# A Minibinder for Toxin ParE1/3/4

The target is toxin ParE1/3/4 from Alphaproteobacteria.

Target sequence: MIFRTSPQADDDIAYAYVEGAVRFGVGQAERYQDGLFAAFQILADNPLMARERCELRPPVRLHPYRAHMIVYVEDGPSILIVRVLHGRQDWESALA

Starting binder: MSEKELLKELLKQLLEIKRKLKESDDPEAQDEFFSAMSSIDDIRKSSDDPVIKEIAEALYEKLYNFMKELEERGILKRFRRKREEEEEQ

All structures and binding effects described here are computed predictions, not measurements.

## L11F, R19H and A58L

Binder L11 rests against target A14 and Y17, R19 grazes target T5 and D10, and A58 grazes target Y17, V26 and E30. Together, the substitutions are predicted to be strongly deleterious. No reliable binding mode emerges, so crowding by the larger F11 and L58 is only a possibility. The starting design remains the running best, from which each variant is made until one surpasses it.

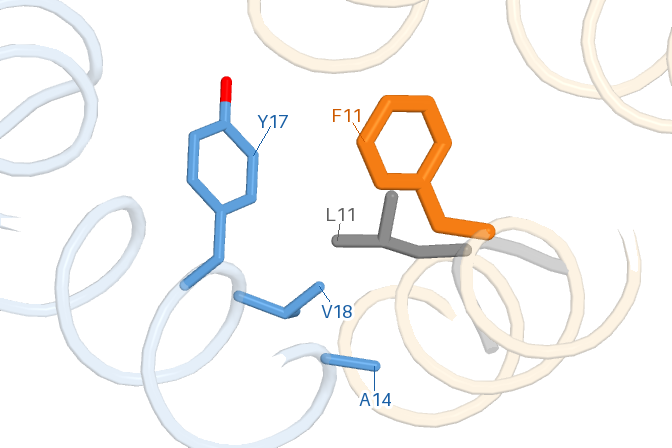
L11F laid onto the earlier pose near target A14, Y17 and V18, with the old side chain gray, the new one orange and target residues blue. Throughout, dashed lines are the polar contacts of just the one model drawn; some don't hold up in repeat predictions, and the text doesn't count them.

## K4Y

In the binder's first helix, K4 lies against target V18 and V22 and forms a salt bridge with target E19. Predicted affinity is much lower with tyrosine. Y4 keeps both valine contacts but offers E19 only a hydrogen bond, and binder K8 stops packing against E19. This acidic site seems to favor a positive partner.

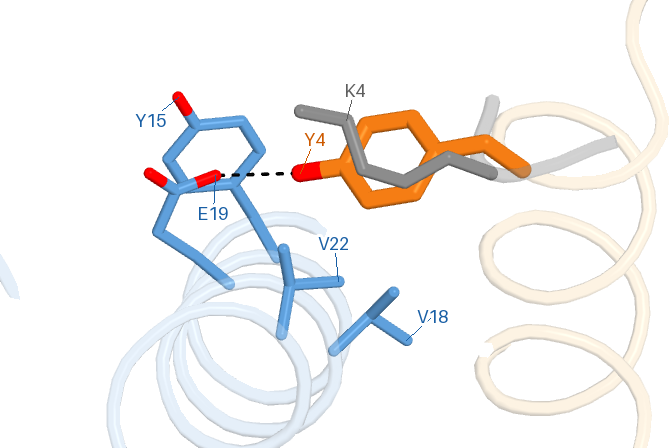
K4Y beside target Y15, V18, E19 and V22.

## L11E, I55M and L59R

Binder L11 contacts target A14 and Y17, while I55 and L59, in helix 3, meet target A21 and Y17 respectively. The variant comes out behind in the prediction. M55 spreads across target Y17, V18, A21 and V26, and R59 adds a salt bridge to target E30. R59 and E11 both hydrogen-bond to target Q33, but E11 loses Y17. Placing charges in a hydrophobic patch may cost more than the new contacts return.

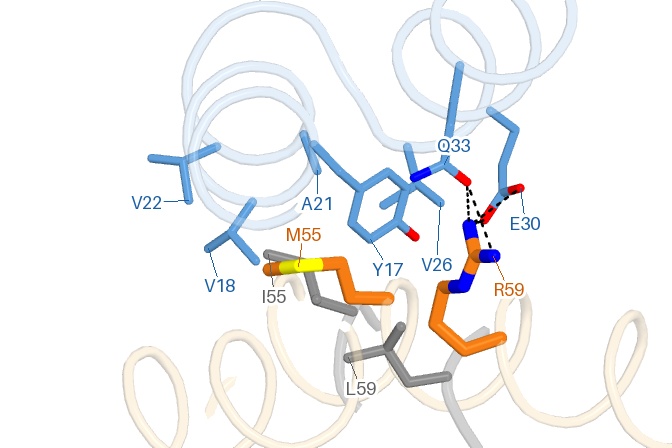
I55M and L59R among target Y17, V18, A21, V26, E30 and Q33.

## K4T, L11D and E16R

Binder K4 pairs with target E19, L11 covers target A14 and Y17, and E16 sits near the similarly charged target D10. Predicted binding is greatly reduced, and the binder cannot be placed with confidence. Any relief of repulsion at position 16 is plausibly outweighed by removing a salt bridge and a hydrophobic contact.

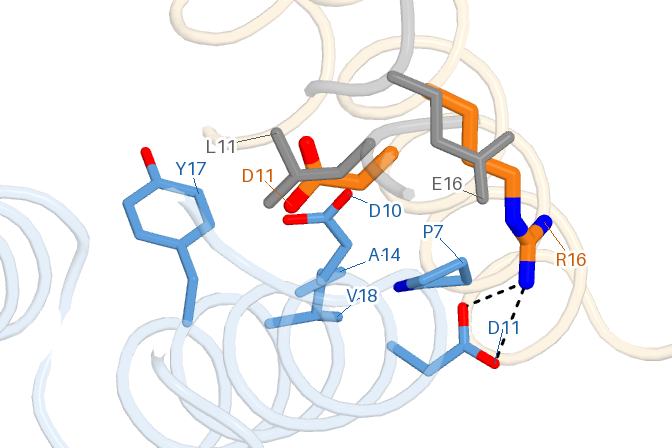
L11D and E16R near target D10, D11, A14 and Y17.

## A58I

In binder helix 3, A58 only brushes target Y17, V26 and E30. Isoleucine is predicted to weaken binding severely, leaving no dependable model of the complex. The light contact may reflect a narrow gap that cannot hold a branched side chain.

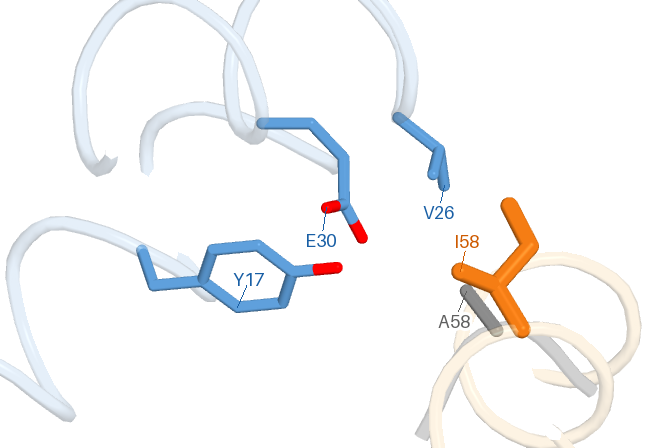
A58I superimposed on the earlier pose, with target Y17, V26 and E30.

## K12H

Binder K12, in helix 1, lies against target D10 and D11. With histidine, predicted affinity is far lower and the binding geometry is uncertain. A rigid, mostly neutral ring may fit this acidic surface less well than a flexible lysine.

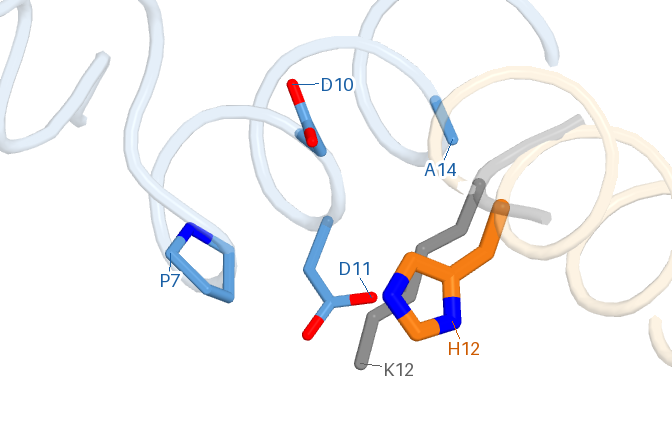
K12H beside target P7, D10, D11 and A14.

## E16M, E54N and L59F

Binder E16 is close to target D10, E54 leans on target V26, and L59 meets target Y17. The combination is predicted to be deleterious. M16 removes a like-charge pairing, F59 also reaches target V18, and binder R19 gains a hydrogen bond to target T5. However, N54 scarcely reaches V26 and binder K12 loses D10, which may offset those gains.

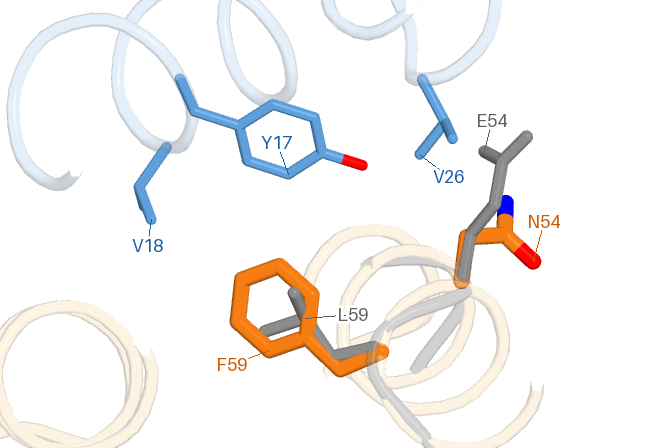
L59F and E54N with target Y17, V18 and V26.

## K4P, K12L and E16A

Along binder helix 1, K4 engages target V18, E19 and V22, K12 touches target D10 and D11, and E16 neighbors D10. This variant falls far behind in the prediction and has no trustworthy placement. Proline may disturb the helix, and two positive charges facing acidic residues disappear, but these effects cannot be separated.

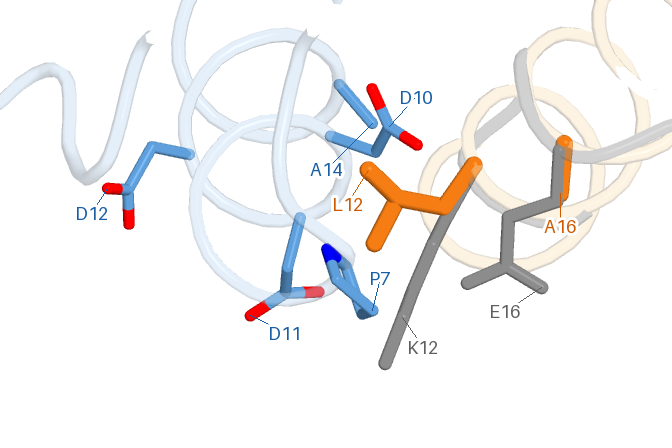
K12L and E16A overlaid on the earlier pose near target P7, D10, D11 and A14.

## L11M, L15H and E54R

Binder L11 contacts target A14 and Y17, L15 contacts target D10 and I13, and E54 contacts target V26. Predicted binding is sharply reduced. The complex is too uncertain to assign new contacts, though a polar histidine could be a poor partner for I13.

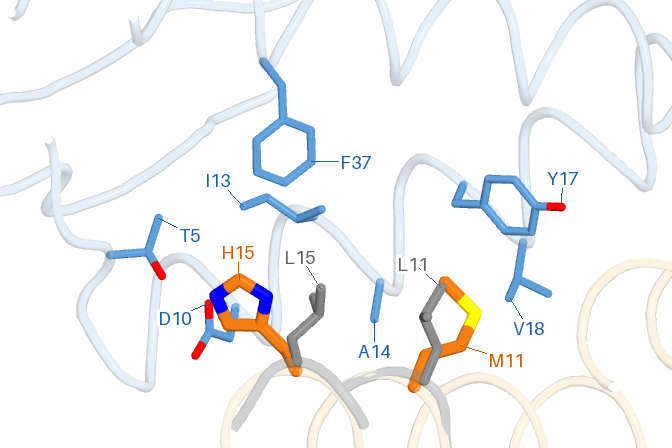
L11M and L15H laid onto the earlier pose, with target D10, I13, A14 and Y17.

## K4E, K8F and I75N

Binder K4 and K8 both form salt bridges with target E19, and K8 also lies along target Y15 and V18. I75, in binder helix 4, has no persistent target contact. The substitutions are predicted to weaken binding. E4 retains only target V22, while F8 sits on target A14 and Y15. Losing both salt bridges is a likely contributor.

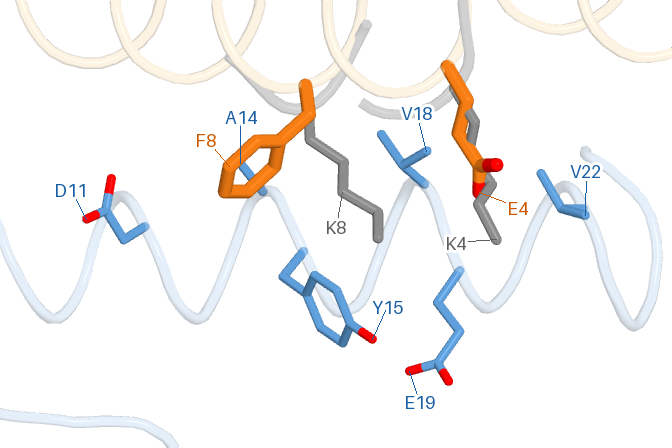
K8F and K4E near target A14, Y15, V18, E19 and V22.

## A58Q

Glutamine replaces the binder alanine that skims target Y17, V26 and E30. The change is predicted to be highly deleterious, with no well-defined complex. Since polar glutamine and nonpolar isoleucine both fare badly, size is a likelier cause than polarity.

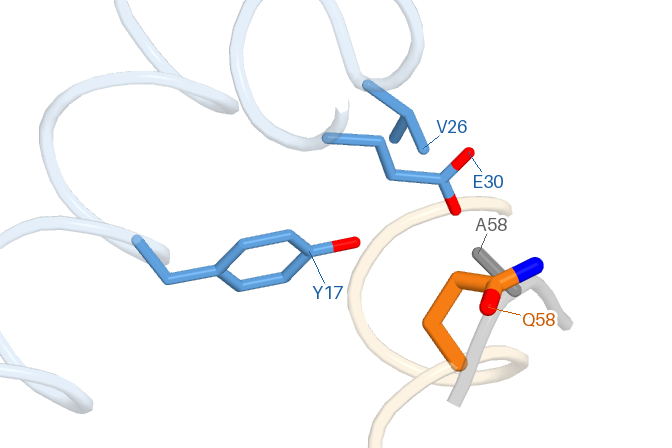
A58Q facing target Y17, V26 and E30.

## E54M

Binder E54 rests on target V26 from helix 3. Predicted affinity is much lower with methionine, and no reliable arrangement is found. The contacts do not explain this, since methionine would ordinarily suit a valine neighbor.

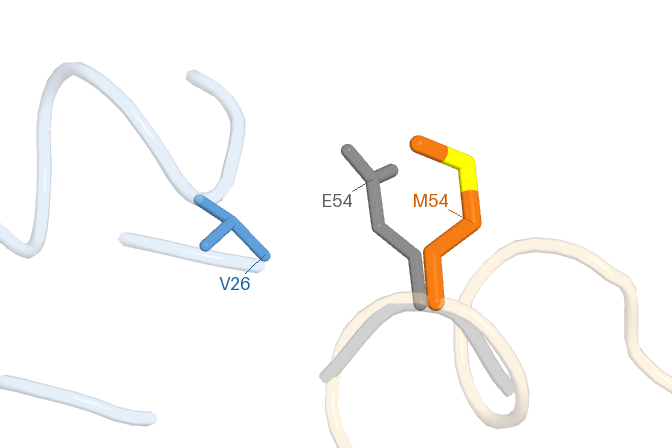
E54M superimposed on the earlier pose beside target V26.

## K4E, L15F and E54S

Binder K4 pairs with target E19, L15 touches target D10 and I13, and E54 touches target V26. Predicted binding is reduced. F15 adds target A14, but S54 nearly loses V26 and E4 puts a negative charge next to E19. That repulsion may mask any benefit of the ring.

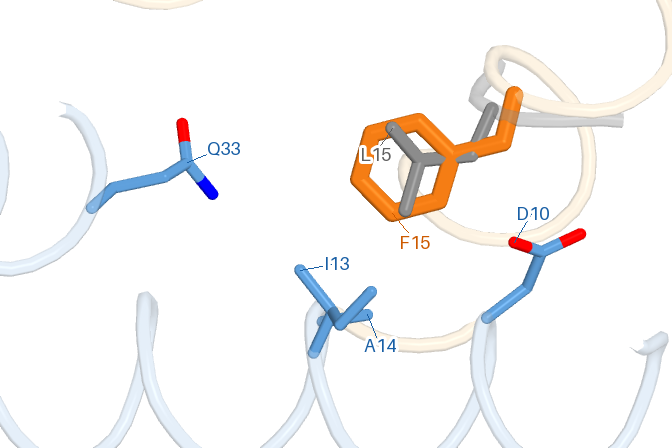
L15F among target D10, I13, A14 and Q33.

## K12S

Serine replaces the binder lysine lying against target D10 and D11. The substitution is predicted to be beneficial, and this variant becomes the running best. S12 hydrogen-bonds to both the side chain and the backbone of D11. A short, well-placed hydroxyl apparently suits this spot better than the larger lysine or histidine, despite the acidic surroundings.

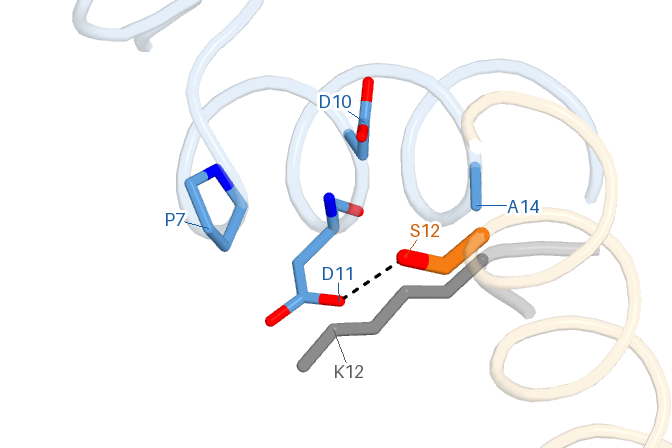
K12S beside target P7, D10, D11 and A14.

## R44A

With K12S carried forward, alanine replaces R44, a residue of binder helix 2 that has no lasting target contact. Predicted affinity is lower. A44 makes no steady contact either, and binder E16 is no longer close to target D10. The interface does not account for the loss; an effect on the binder's own fold is possible.

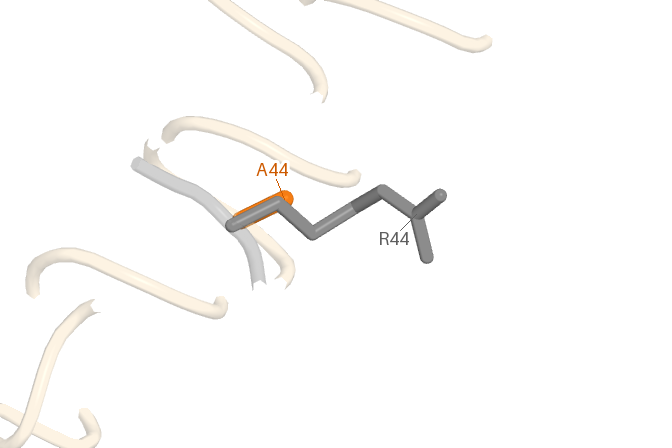
R44A, with no target residue near enough to draw.

## K8I, K18Q and A58G

In the running best, binder K8 contacts target Y15 and V18 and forms a salt bridge with target E19. Binder K18 has no stable target contact, and A58 now rests on target V26. The variant comes out ahead in the prediction, and all three substitutions join K12S in the running best.

I8 gives up the salt bridge but fits against target A14, Y15 and V18, and binder E5 no longer sits near the like charge of E19. Neither Q18 nor G58 steadily contacts the target. Better hydrophobic packing at position 8 or extra room at 58 could explain the gain, but no substitution is tested alone.

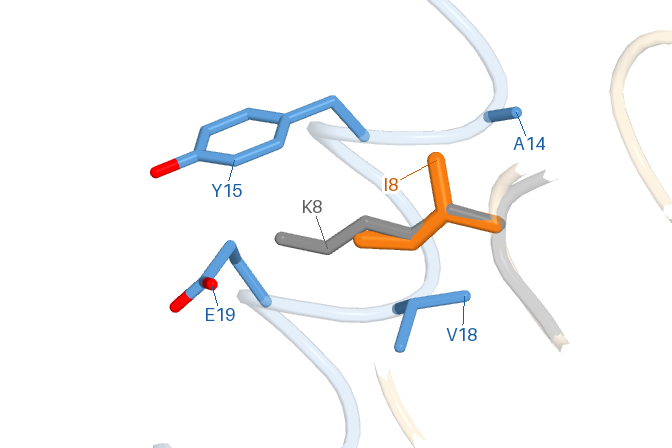
K8I with target A14, Y15, V18 and E19.

## I8F, L11G and L14R

Binder I8 covers target A14, Y15 and V18, L11 meets target A14 and Y17, and L14 has no regular target contact. Predicted binding is greatly reduced. F8 exchanges target V18 for D11, G11 loses Y17 and hardly reaches A14, and R14 grazes target Q33. Binder K62 now touches Y17, but probably cannot make up for the missing leucine at 11.

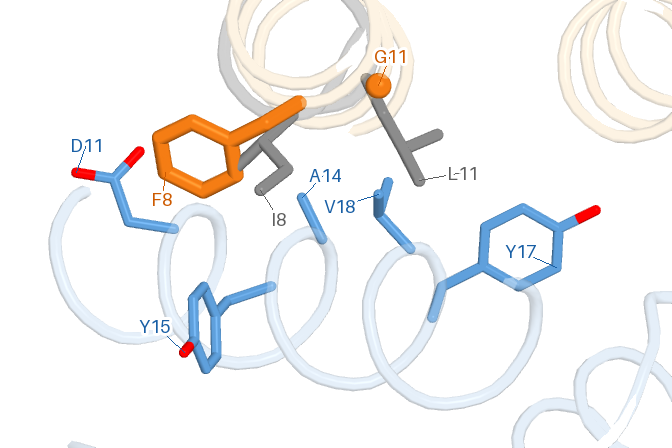
I8F and L11G near target D11, A14, Y15, Y17 and V18.

## I8F, L14R and R19K

The same substitutions at binder I8 and L14 now leave L11 in place. They accompany a change at R19, which in the running best hydrogen-bonds to target T5 and forms a salt bridge with target D10. This combination is predicted to weaken binding greatly.

K19 preserves both interactions and adds a hydrogen bond to the backbone of T5. F8 again trades target V18 for D11, and binder S12 loses its hydrogen bond to the D11 backbone. The two variants together cast suspicion on I8F, L14R or both: the ring may fit poorly, or arginine may disrupt packing within the binder.

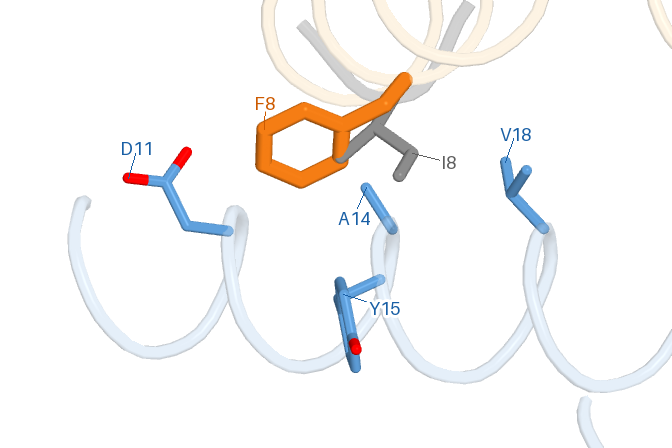
I8F beside target D11, A14, Y15 and V18.

## The Resulting Design: K8I, K12S, K18Q and A58G

The best design overall carries these four substitutions. Its interface is modeled with confidence, and its predicted binding is much improved over the start.

Final binder: MSEKELLIELLSQLLEIQRKLKESDDPEAQDEFFSAMSSIDDIRKSSDDPVIKEIAEGLYEKLYNFMKELEERGILKRFRRKREEEEEQ

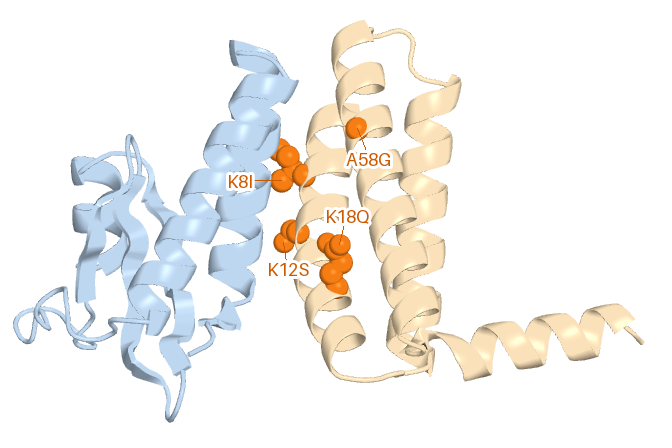
The final complex, with the target pale blue, the binder pale orange and side chains that differ from the start as orange spheres.

## What This Target Wants from a Binder

The predictions favor a hydrophobic face built from binder helices 1 and 3. Aliphatic I8, L11 and L15 cover target I13, A14, Y15, Y17 and V18, while V51, I55 and L59 meet target V22, A21 and Y17 respectively. Polar interactions flank this face: binder K4 pairs with target E19, the small hydroxyl of S12 engages target D11, and R19 reaches target T5 and D10. Glutamate is favored at binder position 54, against target V26, for reasons that remain unclear.

Within the binder, the predictions argue against side chains larger than alanine at 58, histidine at 12, and loss of the positive charge at 4. Replacing L11 and placing phenylalanine at 8 also look unfavorable, although that evidence comes only from combined substitutions. Even positions without target contacts call for caution, as R44A alone lowers predicted affinity.